Q: The target is endonuclease MutS2 from Eubacteriales.

Target sequence: MTDLERVDALKVVTSVIARCERTQPKFVTGTSQHTLLKNRIQAMKIAQDLLAGHGAGRYPLQDLSAALEPLSSIIRKCEKARSKYEPGSGQYGRFQGIIRAMELSRTMIENELRRRSL

Starting minibinder: MLSEKQIKDLKELAKQIVNDLKFIGMPITESNAKEVAEVIVKYFAGIKGIKFSKSDKKEAKKVVLKAIRKAIKQ

Folding the sequences together gives this model.
Amino acid sequence: MTDLERVDALKVVTSVIARCERTQPKFVTGTSQHTLLKNRIQAMKIAQDLLAGHGAGRYPLQDLSAALEPLSSIIRKCEKARSKYEPGSGQYGRFQGIIRAMELSRTMIENELRRRSL
Amino acid sequence: MLSEKQIKDLKELAKQIVNDLKFIGMPITESNAKEVAEVIVKYFAGIKGIKFSKSDKKEAKKVVLKAIRKAIKQ
């Protein structure tokens, strides 16, 4: 993992968090969409701290473990959306960037979980 | 009856929300499109201070649902 890859992933994760945070108030508390957004924001904020070089040891193991599935769900959904576009198109590239950032985010959380288990 | 402006604003809001959800990995599918349409109409009414009649609410849901289905295909 290069410093450029980490910095780019941090930028993309930050952008997706911002979009989630401005989207969430449009859904009433208690709806499945509001809950899904809450869980995704929480997962991405953990990853954001780790990508920024912070957060080692900060999070309970339960929170780290719970963050993995929301990130995997984003990846799966973005992979499906990406498949509708031609490689090399702007939309394809945008989804590719999000997918890569979420994959690296999962790796950061998995590394922290492994470190805590040693 | 919904005004022409209300119809336009509902369509634009629906398009914006569908697009935002797509790029945060929450794409709307046919299975939840009706639920999301109801959420959007409720949100719109709230921010505009509108109390839709039952018939106007039903019309608004139809407008939004059609816009969602169109946006899903993009």

All structures and outcomes here are computed, not measured. How does the first candidate, with binder substitutions F23Q+I72H, fare?

A: It is predicted to bind worse than the starting design, which remains the template, the best design so far. Binder F23, in helix 1, lies against target R19, R94, F95 and I98, while I72, in helix 3, only grazes target K84. The candidate has no reliable modelled placement, so its new contacts are unknown, and neither substitution can be blamed alone.

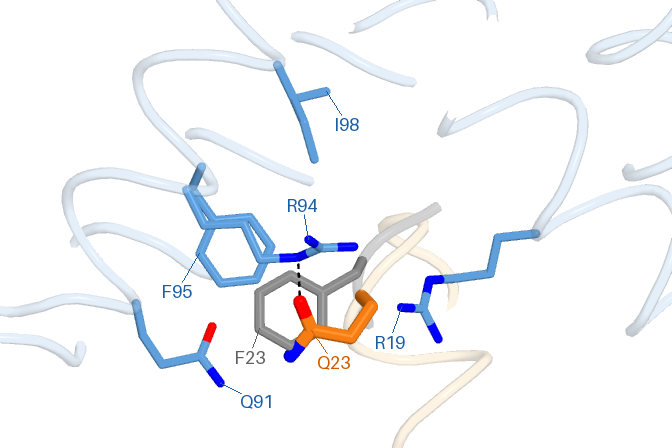
F23Q is shown with the old side chain gray, the new one orange, and target R19, R94, F95 and I98 blue. Each close-up shows one of several predicted models, with close polar atoms joined by dashes; the text counts only contacts that most of the models share.

Q: What about Q16R+D20H+E35F?

A: The predicted effect is strongly negative. Binder D20, in helix 1, forms a salt bridge with target R19, whereas binder Q16 and E35 make little contact. No dependable pose emerges, but removing two acids and adding arginine probably suits this basic surface poorly.

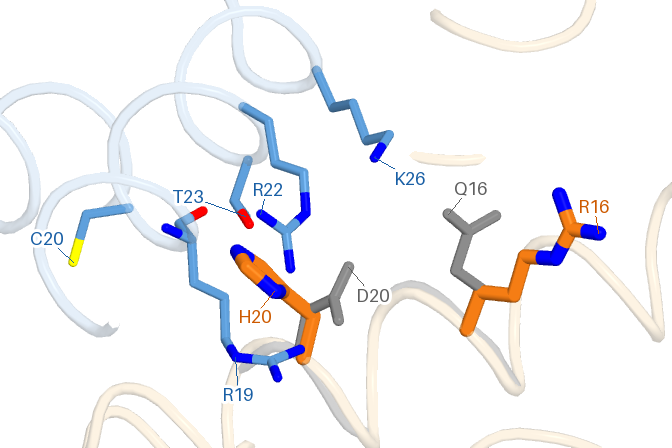
D20H+Q16R is overlaid on the template's pose near target R19, R22 and K26.

Q: How does D20E+I24M+M26N+K42A compare?

A: Predicted affinity decreases sharply. Binder I24 nestles against target R19, C20 and T23, loop residue M26 covers target Q33, L36 and L37, and K42 brushes target V28. The new arrangement is uncertain. Glutamate keeps the charge at position 20, so its extra length or disturbed hydrophobic packing nearby may be responsible.

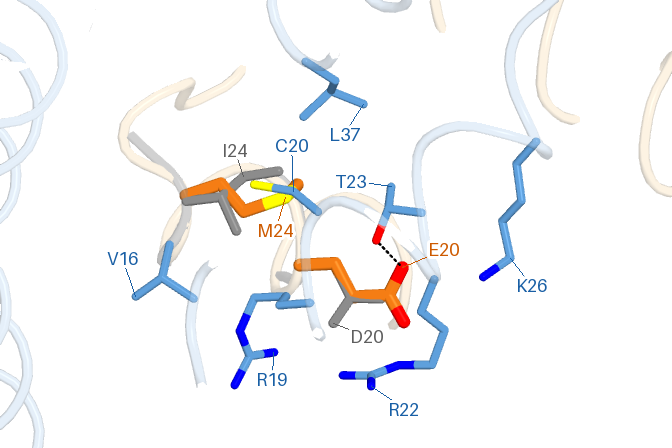
I24M+D20E appears beside target R19, C20 and T23.

Q: And D20E+F23N+E35K+V63L?

A: This is predicted to be very damaging, and the binding geometry is unresolved. Binder D20 and F23 both contact target R19, so changing them together may unsettle that patch. E35K also reverses a charge at the interface's edge, while binder V63, in helix 3, has no lasting contact to lose.

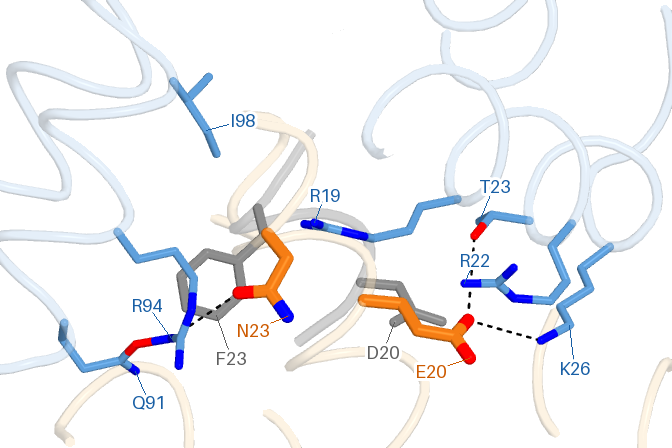
F23N+D20E is drawn with target R19, R94 and I98.

Q: What happens with I24K+G25N+Y43R?

A: It is far inferior by the score. The backbones of binder I24 and G25 hydrogen bond to target R40 where helix 1 becomes a loop, and Y43, in helix 2, rests on target K26. The new contacts cannot be assigned. Added positive charges may repel these basic residues, and replacing glycine may strain the turn.

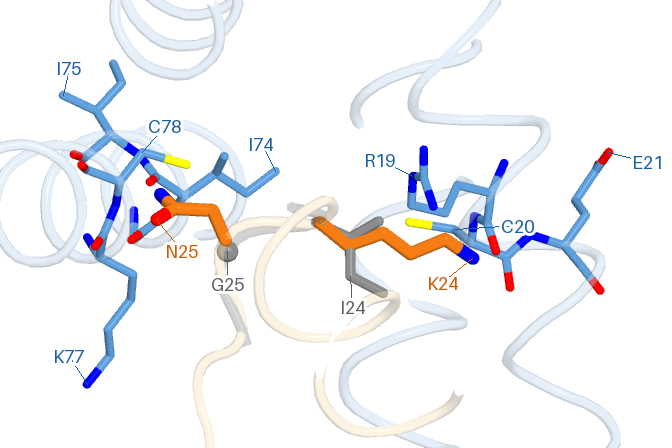
I24K+G25N is superimposed on the template's pose near target R19, C20 and K77.

Q: What does Q16E+I17V do?

A: Predicted affinity increases, and this candidate becomes the template. In helix 1, binder Q16 has no persistent contact, but E16 lightly touches target R22 and K26. Valine at 17 keeps isoleucine's contact with target K26. Better charge complementarity is a plausible reason, though the substitutions are not separated.

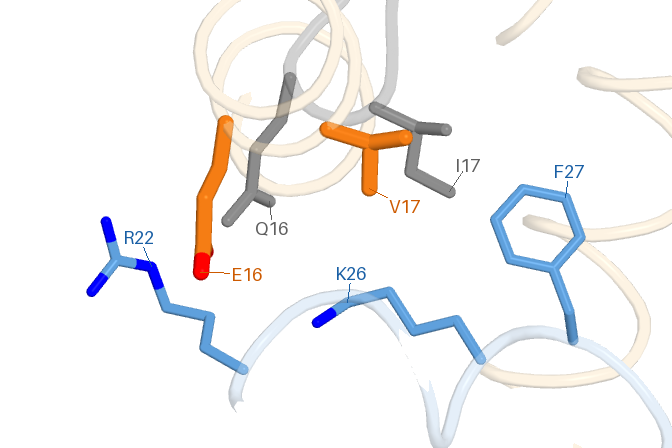
I17V+Q16E is shown beside target R22, K26 and F27.

Q: How about K22V?

A: It is predicted to bind much worse. Binder K22, in helix 1, hydrogen bonds to target Y85 and leans on target F95. With valine, the binder cannot be placed confidently. This short, branched side chain cannot make that bond and is less suited to a helix, either of which could matter.

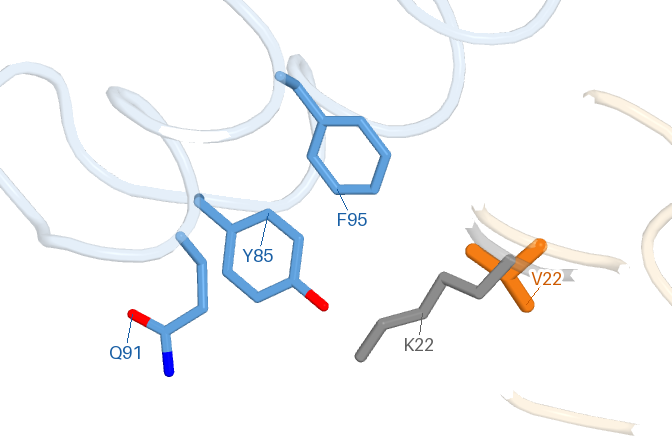
K22V appears with target Y85, Q91 and F95.

Q: What is the result for D20F+I24E?

A: The pair is predicted to be highly damaging. Binder D20 pairs with target R19 and R22, and I24 fits against target V16, R19, C20 and T23. There is no trustworthy new pose, but the chemistry looks mismatched: a ring replaces the acid facing arginines, and an acid enters a partly hydrophobic site.

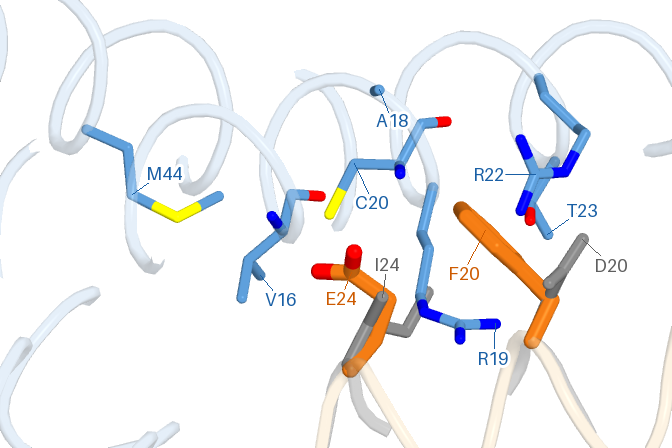
I24E+D20F is laid onto the template's pose beside target V16, R19, C20 and R22.

Q: And D20N+F23I?

A: Predicted affinity decreases steeply, with no clear binding arrangement. Asparagine resembles binder D20 in size but lacks the charge for its salt bridges, while isoleucine changes the shape offered to target R94, F95 and I98. The lost charge is a reasonable suspect, without being isolated.

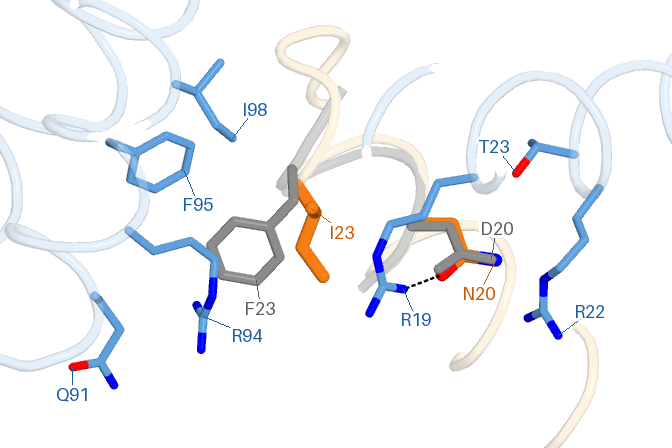
F23I+D20N is pictured with target R19, R22, R94 and F95.

Q: How does D20F+F23D+V39S fare?

A: By the score, it is greatly inferior. Binder F20 trades the salt bridges with target R19 and R22 for packing against R19, C20 and T23. Binder D23 pairs with target R19 and R94 but leaves F95 and I98, and binder K22 loses its contacts. In helix 2, S39 keeps valine's contact with target F27 and adds a hydrogen bond to the target V28 backbone. The losses apparently outweigh the gains.

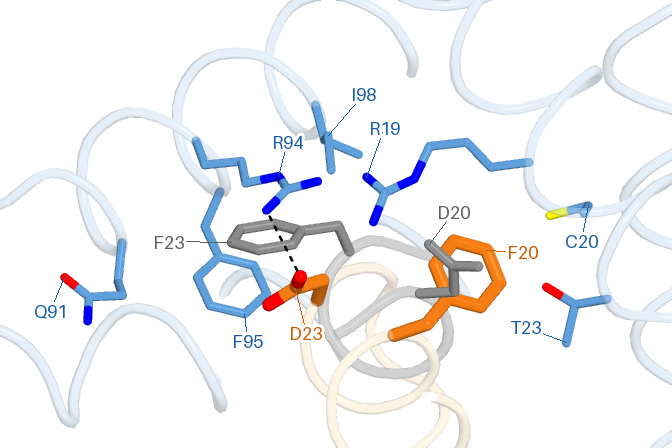
F23D+D20F is displayed near target R19, C20, T23 and R94.

Q: What about K11E+P27D+E38Y+V39S?

A: This set is predicted to be advantageous and is carried into the template. Two previously unengaged binder positions join in: D27, in the loop, forms a salt bridge with target K84, and Y38, in helix 2, lies on target V28. Binder S39 again bonds to that residue's backbone, while E11, like K11, makes no steady contact. Helix 1 gains contacts with target K26 and F27, although binder K22 loses its partners and L21 leaves target T23. A closer fit to the target loop may help, but no single substitution earns the credit.

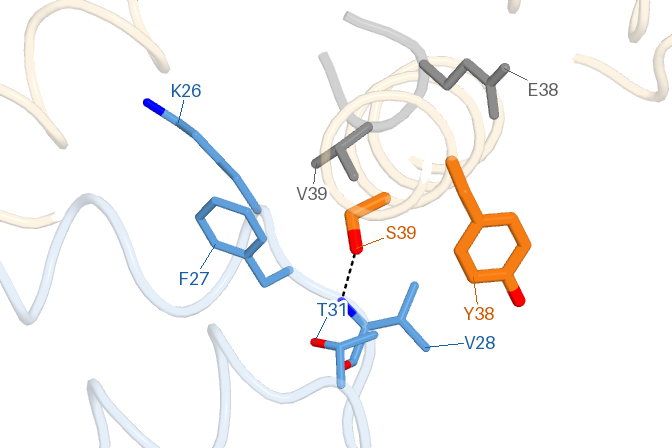
V39S+E38Y is shown with target F27, V28 and T31.

Q: What comes of D20Q+E35T+S39V+K42W?

A: The predicted effect is large and negative. In the template, binder D20 pairs with target R19, R22 and K26, E35 hydrogen bonds to target S32 and Q33, and S39 and K42 engage target V28. The candidate's placement is uncertain, but losing the charge at 20 and the hydroxyl at 39 could both contribute.

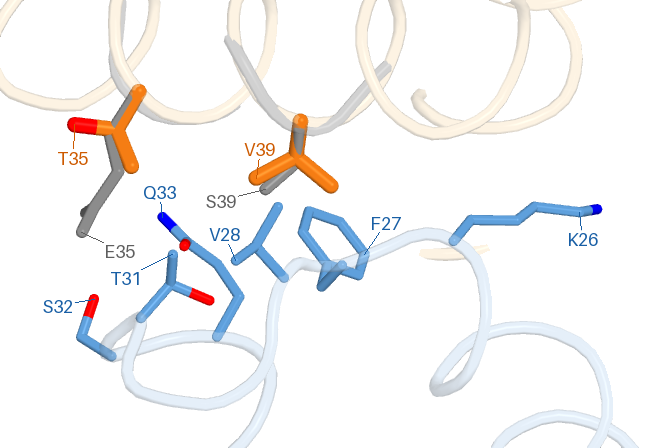
S39V+E35T is overlaid on the template's pose near target F27, V28, S32 and Q33.

Q: What does F23Q do alone?

A: It is predicted to bind better, giving a new template. Binder F23 by now packs only against target R19 and R94, with a backbone hydrogen bond to R94. Glutamine preserves all this and adds another hydrogen bond to R94, suggesting that an amide suits these polar neighbours. The earlier loss with F23Q+I72H might reflect I72H, or phenylalanine's contacts with target F95 and I98 in that template.

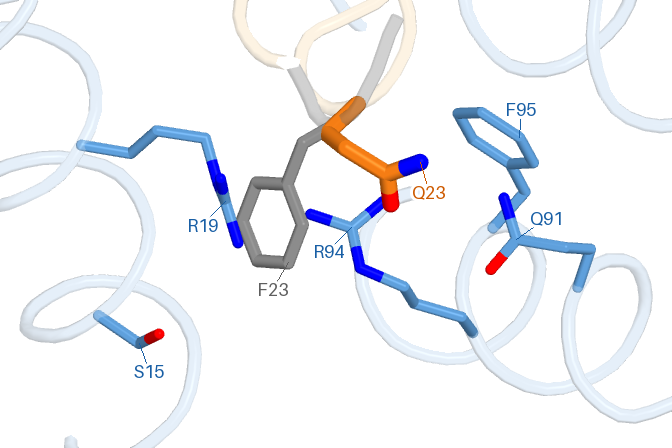
F23Q appears among target R19, Q91, R94 and F95.

Q: And L21M+M26A+E35S?

A: The predicted effect is positive, and all three enter the template. Binder L21, in helix 1, contacts only target F27, whereas M21 also reaches target T23, Q33 and L37. Binder A26 gives up most of methionine's packing, and S35 loses the hydrogen bonds to target S32 and Q33. Elsewhere, binder Q23 gains a bond to target Q91, while D27 loses a salt bridge to target K80 and K42 leaves target V28. Flexible M21 may fill space vacated at position 26, though the effects cannot be separated.

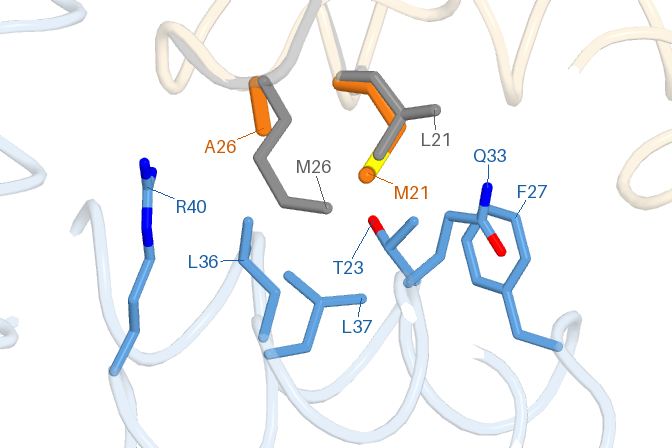
L21M+M26A is drawn against target T23, F27, Q33, L36 and L37.

Q: How does I24V compare?

A: It is predicted to be tolerated, with essentially no change, so the template keeps I24. Valine retains the packing against target R19 and C20 and the backbone bond to target R40, and adds contact with target V16. Either branched hydrophobic residue seems to fit.

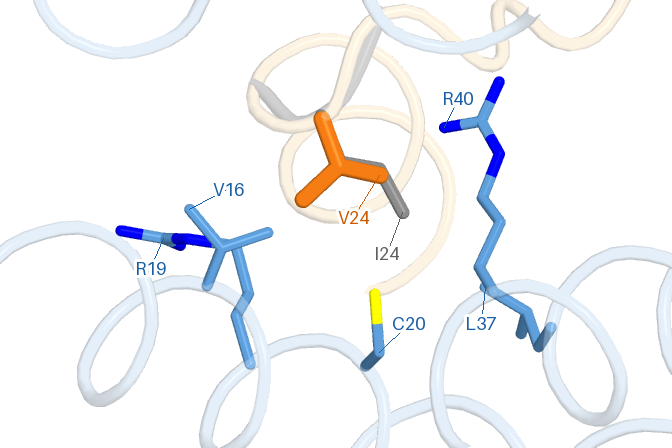
I24V is shown with target V16, R19, C20 and R40.

Q: What happens with E16K+M21R+I28V+S35A?

A: Predicted affinity decreases greatly, leaving the template unchanged. Binder E16 forms a salt bridge with target K26, M21 sits against target F27 and L37, and binder I28 and S35 make only glancing contacts. No reliable pose is available, but charge reversal at 16 and a charge in the hydrophobic site at 21 are likely costs.

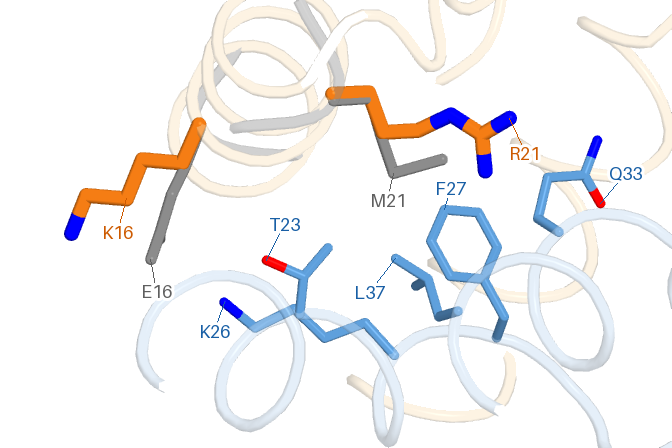
M21R+E16K is superimposed on the template's pose near target K26, F27 and L37.

Q: Which design is best overall?

A: The one carrying K11E+Q16E+I17V+L21M+F23Q+M26A+P27D+E35S+E38Y+V39S. It is predicted to bind far better than the start, with a confidently modelled interface.

Final sequence: MLSEKQIKDLEELAKEVVNDMKQIGADITESNAKSVAYSIVKYFAGIKGIKFSKSDKKEAKKVVLKAIRKAIKQ

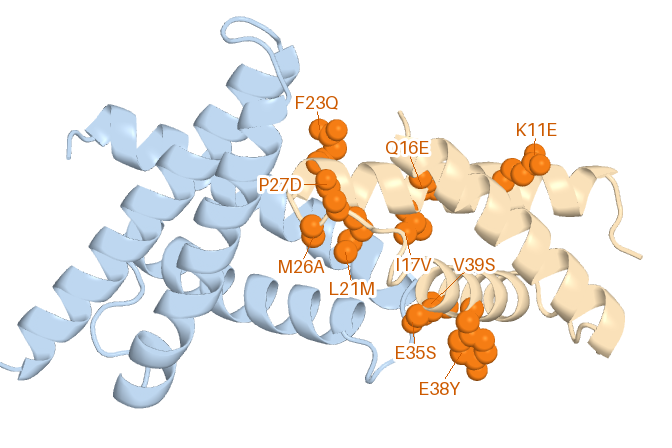
The whole final complex shows the target in pale blue and the binder in pale orange, with side chains that differ from the start as orange spheres.

Q: What does this target want from a binder?

A: The predictions favor acids facing its basic residues: binder D20 at target R19, E16 at target K26, and D27 at target K84. Every candidate replacing D20 scores far worse, even with glutamate, although each also carries other substitutions.

They also favor hydrophobic packing around target K26 and F27, supplied by binder L13, V17, M21, V36 and Y43, with Y38 on target V28. Binder position 24 suits isoleucine or valine, its backbone bonded to target R40, and position 26 can be small alongside M21. Polar side chains fit where they find partners: binder S39 at the target V28 backbone and, in this setting, Q23 at target Q91 and R94.

The predictions argue against valine at binder position 22, at least while lysine there engages the target. Less certainly, because the evidence comes from combined substitutions, they disfavor positive charge at 16, 21 or 43, and either charge at 24.